Scientist: The target is the protein component of bacterial ribonuclease P.

Its sequence is: MPECFAQHERIKRKTDFQRVYQEGSKRVSSSFILYSTIEQGRSYCRLGITASRKVGNAVVRNRCKRVLREIFRRHKPLLPQGMDIVVVVRRAMTEKRYHEILDEFCCALS

The starting minibinder is: QRELSRREREQIQRRAFAIIMARYAAKARRAGRPGEPSDAEIEQMRRDREELIRRLQRELAAQ

Predicted starting complex, target first:
């Protein structure tokens, strides 16, 4: 069974999150705040997700993360090569359907 | 032809992504099949995006 995305495609280090926050384009939507930057010398994309306890309990936060990972996995062949994406989940995302979140994600990456 | 800056390359990649997603959405709507593209459609869109990026890069570099 394929994973939602590979370990090397995950942004895990605090310094990597901070670099994307500082250097990336910031896009605000109702479901999340999305930061993105394109890294030279790398062909694959990476995704990092944060969801604070203000978003909801662990079940709710994990559902949000699963939705974003699925969006990333399905659409990563279409993303700009070498893109680092950090998503800061907002509470309103918990009330959205998959396609609404997908539309916001695509708009934020344009 | 001149070399494109990092910002110009990023703008082209973001623009190509937006164009390809919009084309798919319009095509799906006309066919009456709204929803996620299939794996085959994703692969075709990837190829179309790569070709579009090359065209946009050539045009911008040639001004």
């Amino acid at each position: 069974m394929p994973e939602c995305f590979a370990q090397h495609e995950r942004i895990k280090r605090k310094t990597d999150f901070q670099r994307v926050y500082q250097e990336g384009s910031k896009r605000v939507s109702s479901s999340f705040i999305l930061y993105s930057t394109i890294e030279q010398g790398r062909s694959y994309c990476r995704l990092g997700i944060t969801a604070s306890r203000k978003v909801g309990n662990a079940v709710v936060r994990n559902r949000c993360k699963r939705v974003l990972r699925e969006i990333f996995r399905r659409h990563k062949p279409l993303l700009p090569q070498g893109m680092d994406i950090v998503v800061v989940v907002r509470r309103a995302m918990t009330e959205k359907r998959y396609h609404e979140i997908l539309d916001e994600f695509c708009c934020a990456l344009s | 032809q001149r070399e494109l800056s990092r910002r110009e390359r990023e703008q082209i990649q973001r623009r190509a992504f937006a164009i390809i997603m919009a084309r798919y959405a319009a095509k799906a709507r006309r066919a009456g099949r709204p929803g996620e593209p299939s794996d085959a459609e994703i692969e075709q869109m990837r190829r179309d995006r790569e070709e579009l990026i090359r065209r946009l890069q050539r045009e911008l570099a040639a001004q």

Colleague: All the structures and binding effects we discuss are computed predictions rather than measurements.

Scientist: The first round puts R14Y into the binder's first helix. What does it do?

Colleague: Arg14 hydrogen-bonds to the target's Ser36 side chain and the backbone of Ser36 and Leu109, and rests against Ser110. With tyrosine, predicted binding is weaker, so the starting design remains the current lead. The ring meets target Ile38 and Met83 and still bonds to Ser36, but that apparently cannot make up for the lost backbone bonds.

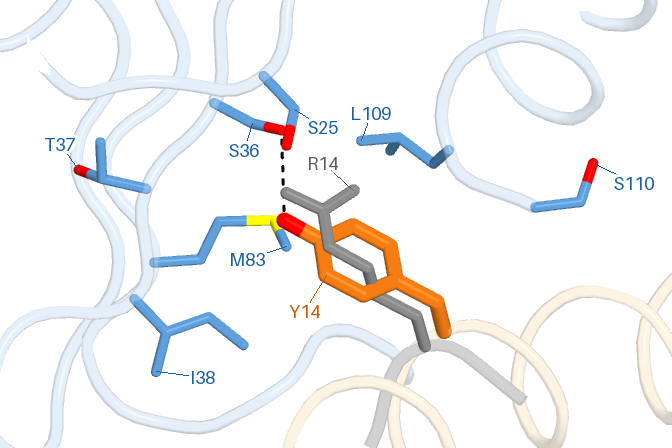
R14Y near target Ser36, Ile38 and Leu109, with the old side chain gray, the new one orange and target residues blue. These views use one predicted model apiece and draw its polar contacts as dashes; some don't hold up in repeat predictions, and the text doesn't count them.

Scientist: What about R49K, in the second helix?

Colleague: Arg49 lies against target Leu78 and hydrogen-bonds to its backbone. Predicted affinity rises, making this the current lead. Lysine keeps both interactions and also bonds to the backbone of target Leu79. Its compact charged tip may fit among those carbonyl oxygens better than arginine's broad, flat one.

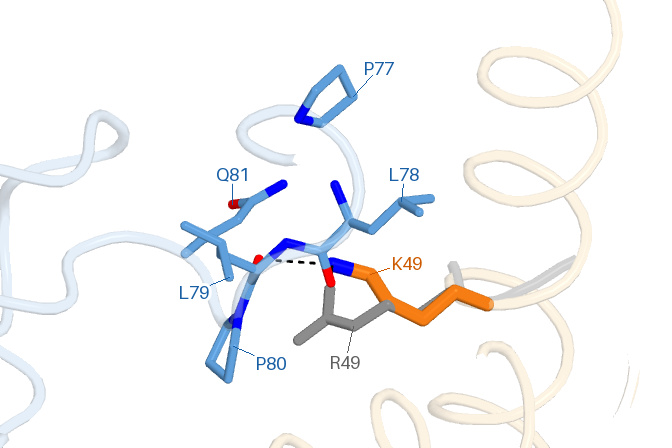
R49K beside target Leu78, Leu79 and Pro80.

Scientist: And D48E+K49R?

Colleague: Asp48 has no lasting target contact, while Lys49 makes the backbone bonds just described. The pair comes out behind in the prediction and is dropped. Arginine touches target Pro80 but loses the bond to Leu79, and binder Glu48 stays unengaged. Given the previous round, losing lysine is the likelier cause.

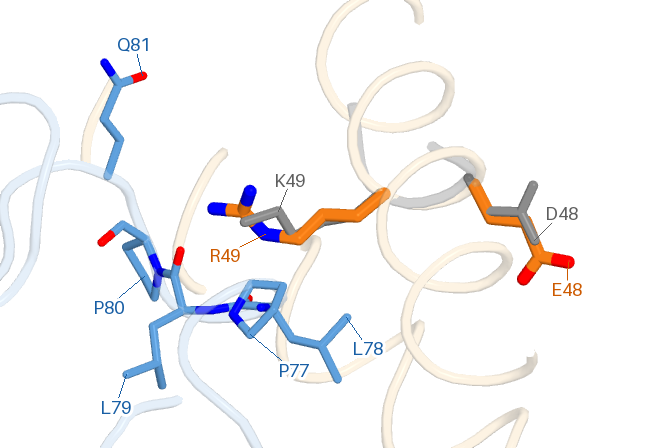
D48E+K49R with target Leu78, Leu79 and Pro80.

Scientist: How does R15Q fare?

Colleague: Arg15, in the first helix, has no regular partner on the target. Predicted binding is essentially unchanged, and the current lead stays. Glutamine finds no partner either, which probably explains why removing the charge matters so little.

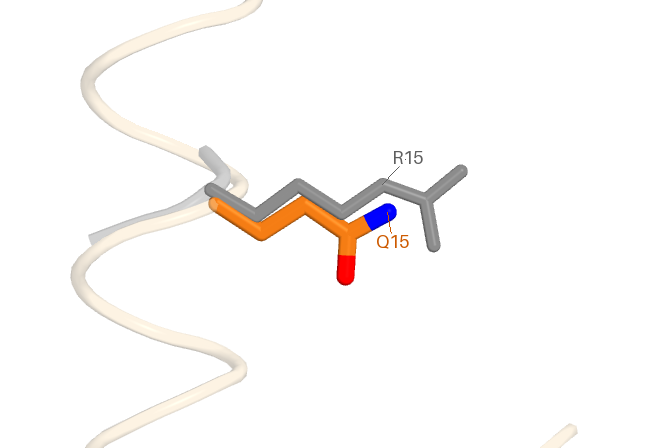
R15Q, with no target residue close enough to draw.

Scientist: What happens with E10K+E36M?

Colleague: Glu10 rests on target Ile38. Glu36, in the binder's loop, contacts target Arg74 and hydrogen-bonds to His75 and Tyr98. Predicted affinity falls sharply, so neither mutation is kept. Lys10 adds a bond to target Ile38's backbone while binder Arg6 loses its own, and Met36 cannot make the loop's hydrogen bonds. Binder Gln13 also lets go of target Ile38 and Gln81. These losses may outweigh the gains, including a salt bridge from binder Asp39 to target Arg74, but neither mutation can be blamed alone.

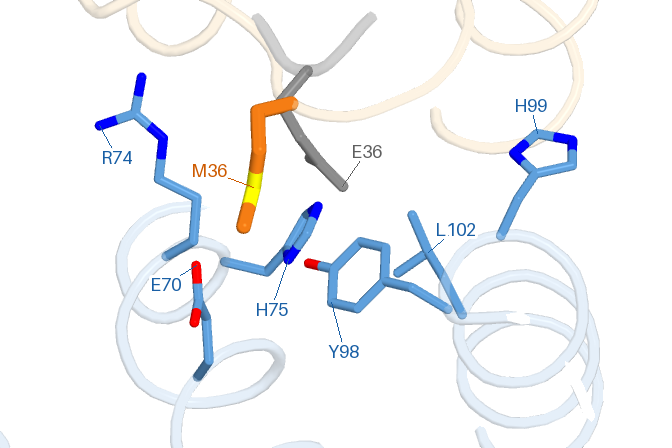
E36M near target Arg74, His75 and Tyr98.

Scientist: And R14Q+P37V?

Colleague: Arg14 bonds to target Ser36 and Leu109, while the binder's loop residue Pro37 only grazes target Arg74. The prediction comes out about level, and the pair is not adopted. Gln14 keeps the Leu109 backbone bond but loses Ser36, and Val37's backbone bonds to Arg74. Glutamine may be an adequate substitute, or one mutation may offset the other.

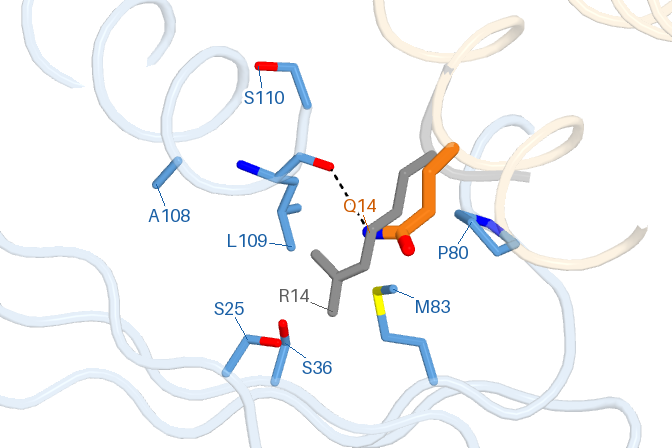
R14Q near target Ser36, Met83 and Leu109.

Scientist: What does E36D do to the loop?

Colleague: Glu36 sits among target Arg74, His75 and Tyr98. Shortening it is predicted to be harmless but no real help, so glutamate stays. Aspartate keeps the Tyr98 bond and exchanges the His75 bond for a salt bridge with Arg74, plausibly an even trade.

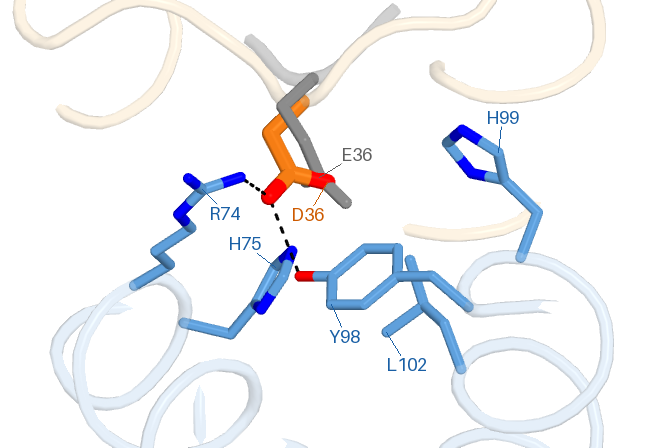
E36D beside target Arg74, His75 and Tyr98.

Scientist: How about F17Y, in the first helix?

Colleague: Phe17 nestles among target Leu78, Leu79, Pro80, Cys106 and Leu109. The mutation is predicted to destabilize the complex and is set aside. Tyrosine keeps most of that packing but loses Pro80. Its hydroxyl probably suits this greasy patch poorly, since burying a polar group without a partner is costly.

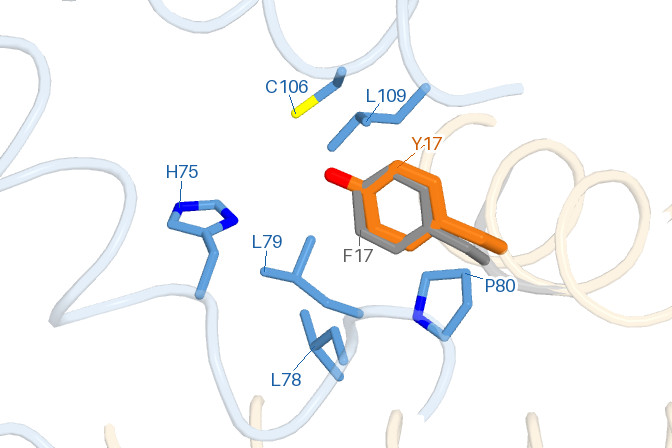
F17Y among target Leu78, Leu79, Pro80, Cys106 and Leu109.

Scientist: What comes of R14M?

Colleague: Arg14 pairs its bonds to target Ser36 and Leu109 with packing against Met83 and Ser110. Predicted binding is far weaker, and arginine is retained. Methionine touches target Ile38, Pro80 and Met83 but makes none of those hydrogen bonds, suggesting that length without a polar tip is not enough here.

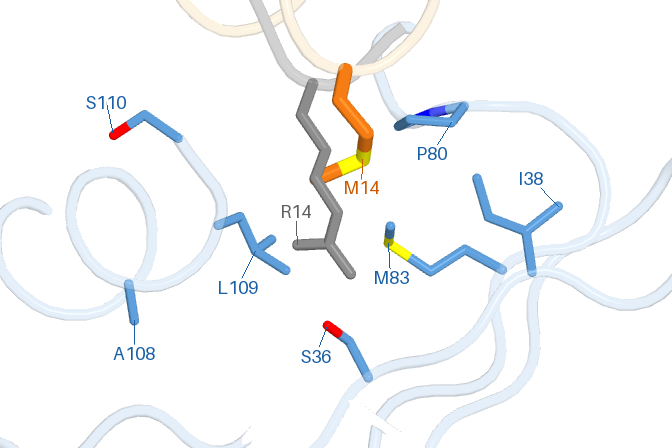
R14M near target Ser36, Ile38, Pro80 and Met83.

Scientist: And Y24L?

Colleague: Tyr24, farther along the first helix, has no persistent target contact. Leucine comes out ahead in the prediction and joins the current lead. It only brushes target His75, but binder Ile20 and Met21 now settle against target Leu78, while binder Glu36 loses its bonds to target His75 and Tyr98. The benefit may be indirect, with the smaller side chain letting its neighbors pack more closely.

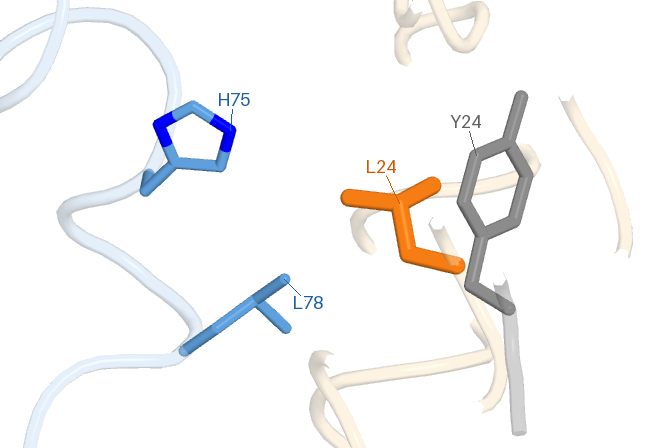
Y24L near target His75 and Leu78.

Scientist: What about Q1H+A28L?

Colleague: Neither Gln1, at the binder's tip, nor Ala28, in its first helix, steadily touches the target. Together the mutations are predicted to be helpful, and both are carried forward. The new residues make no lasting target contact either, and binder Glu36 loses a salt bridge to target Arg74. The contacts do not explain this gain.

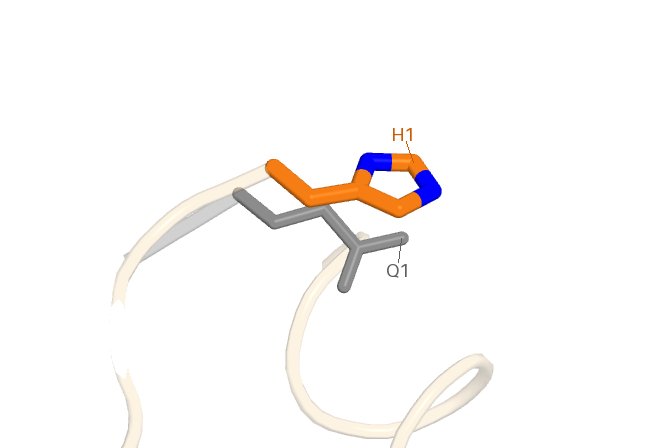
Q1H, with no target residue near enough to show.

Scientist: How does Q13L turn out?

Colleague: Gln13 reaches from the first helix to hydrogen-bond with the backbone of target Gln81. Predicted affinity falls steeply, so glutamine stays. Leucine finds no stable contact, and the binder shifts, separating its Glu10 from target Ile38 and breaking its Arg14 bond to target Ser36. Glutamine's bond may help hold the whole helix in position.

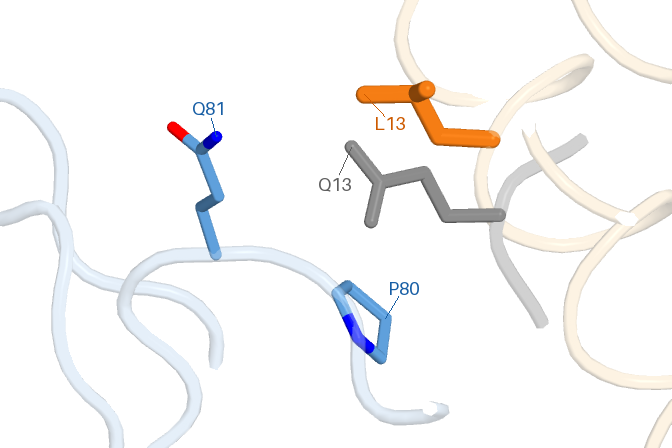
Q13L beside target Pro80 and Gln81.

Scientist: And R6M+F17I?

Colleague: Arg6 leans on target Gln40, and Phe17 fills the hydrophobic patch around target Leu78 and Leu109. This pair comes out far behind in the prediction and is discarded. Met6 hardly reaches Gln40, and Ile17 retains only target Pro80. A shorter, branched side chain probably cannot span the patch, although R6M may share the blame.

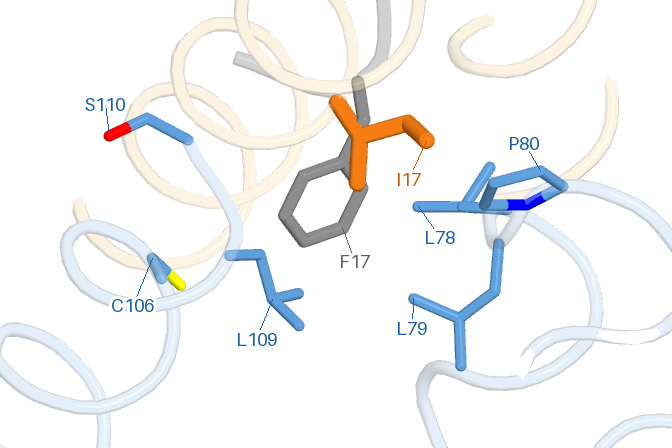
F17I near target Leu78, Pro80 and Leu109.

Scientist: What is the effect of G35D+I42A?

Colleague: In the loop, Gly35's backbone bonds to target Arg74, while Ile42 in the second helix covers target Pro77 and Leu78. Predicted binding is weaker, leaving the current lead in place. Asp35 loses that bond, touches target His99 and sits near the similarly charged Asp103. Ala42 barely reaches its partners, and binder Met45 loses target Leu78. Repulsion and thinner packing could both contribute.

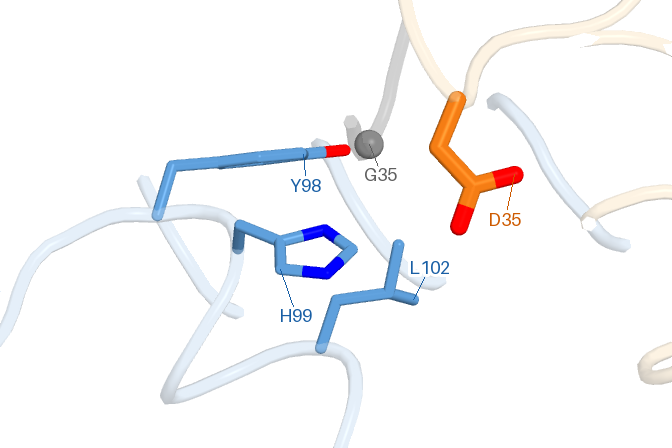
G35D near target Tyr98, His99 and Leu102.

Scientist: What does R14N do?

Colleague: Arg14 still bonds to target Ser36 and Leu109, though it now lies near the positive charge of target Arg27. The mutation is predicted to be very harmful and is not kept. Asparagine merely skims target Ile38, Pro80 and Met83. It seems too short to reach the Leu109 backbone, which glutamine could still do.

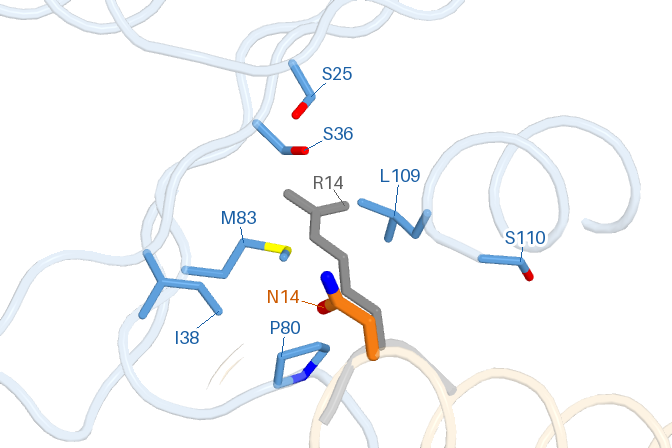
R14N near target Ser36, Met83 and Leu109.

Scientist: And I42V?

Colleague: Ile42 lies across target Pro77 and Leu78. Predicted affinity hardly moves, and isoleucine stays. Valine keeps both partners, so the extra carbon appears dispensable.

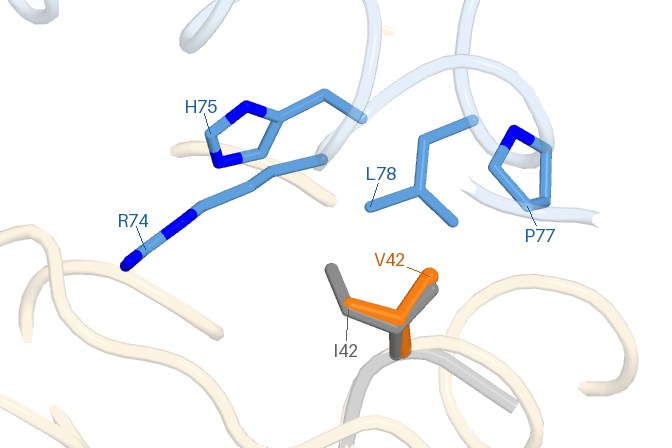
I42V beside target Pro77 and Leu78.

Scientist: How about F17L+K49S?

Colleague: Phe17 occupies the hydrophobic patch, and Lys49 holds the backbone of target Leu78 and Leu79. The pair is predicted to destabilize the complex greatly, so both are dropped. Leu17 gains target Met83 but loses Pro80 and Cys106, while Ser49 has no lasting contact. Losing the ring and losing lysine's reach may both matter, but this round cannot separate them.

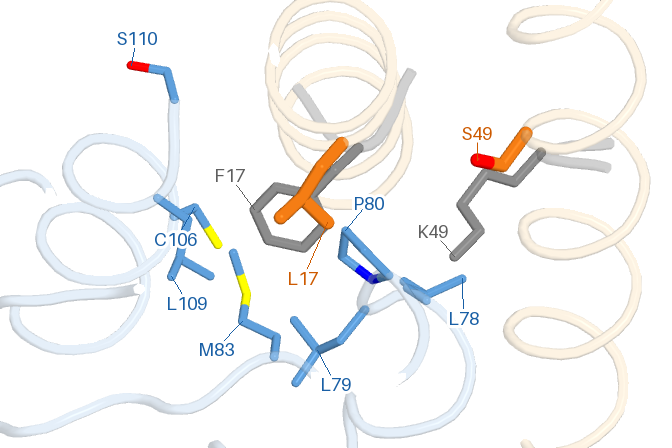
F17L+K49S with target Leu78, Leu79, Met83 and Leu109.

Scientist: What happens with I20K?

Colleague: Ile20, in the first helix, presses against target Leu78. Predicted binding becomes much weaker, and the current lead is unchanged. Lysine makes no steady contact there, probably because its charge favors water over the leucine's nonpolar surface.

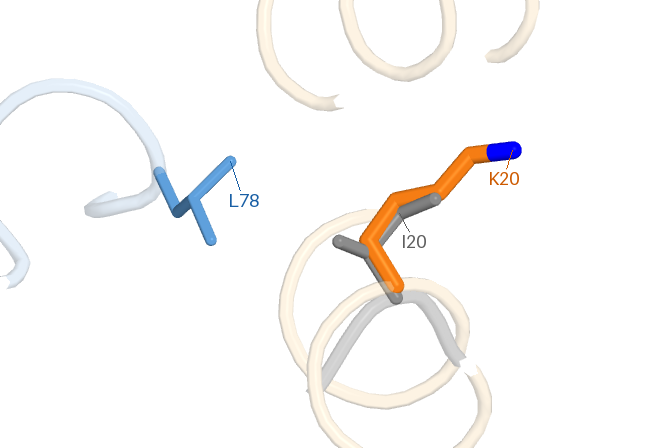
I20K beside target Leu78.

Scientist: Which design is best overall?

Colleague: The one carrying Q1H+Y24L+A28L+R49K. It comes out far ahead of the start in the prediction, and its interface is modelled with confidence.

Its sequence is: HRELSRREREQIQRRAFAIIMARLAAKLRRAGRPGEPSDAEIEQMRRDKEELIRRLQRELAAQ

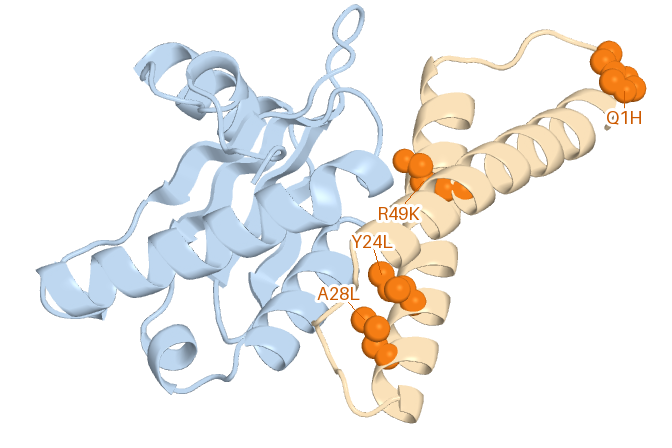
The final complex, with the target pale blue, the binder pale orange and side chains that differ from the start as orange spheres.

Scientist: So what does this target want from a binder?

Colleague: The predictions favor nonpolar cover for the target patch formed by Leu78, Leu79, Pro80, Cys106 and Leu109. On the binder, that means phenylalanine at 17, with Ile20, Met21 and Met45 around target Leu78, and either isoleucine or valine at 42. Leucine at 24 seems to assist that packing. His1 and Leu28 are favored as a pair, for reasons the contacts leave open.

Around the patch, the predictions favor polar side chains long enough to reach the target's backbone: binder Gln13 to target Gln81, binder Arg14 to target Leu109 as well as the Ser36 side chain, and binder Lys49 to target Leu78 and Leu79.

They argue against leucine at 13, against tyrosine, methionine or asparagine at 14, and against adding a hydroxyl at 17 or lysine's charge at 20. Smaller aliphatic residues at 17, alanine at 42 and an acid near target Asp103 also look unfavorable, though that evidence comes only from paired mutations.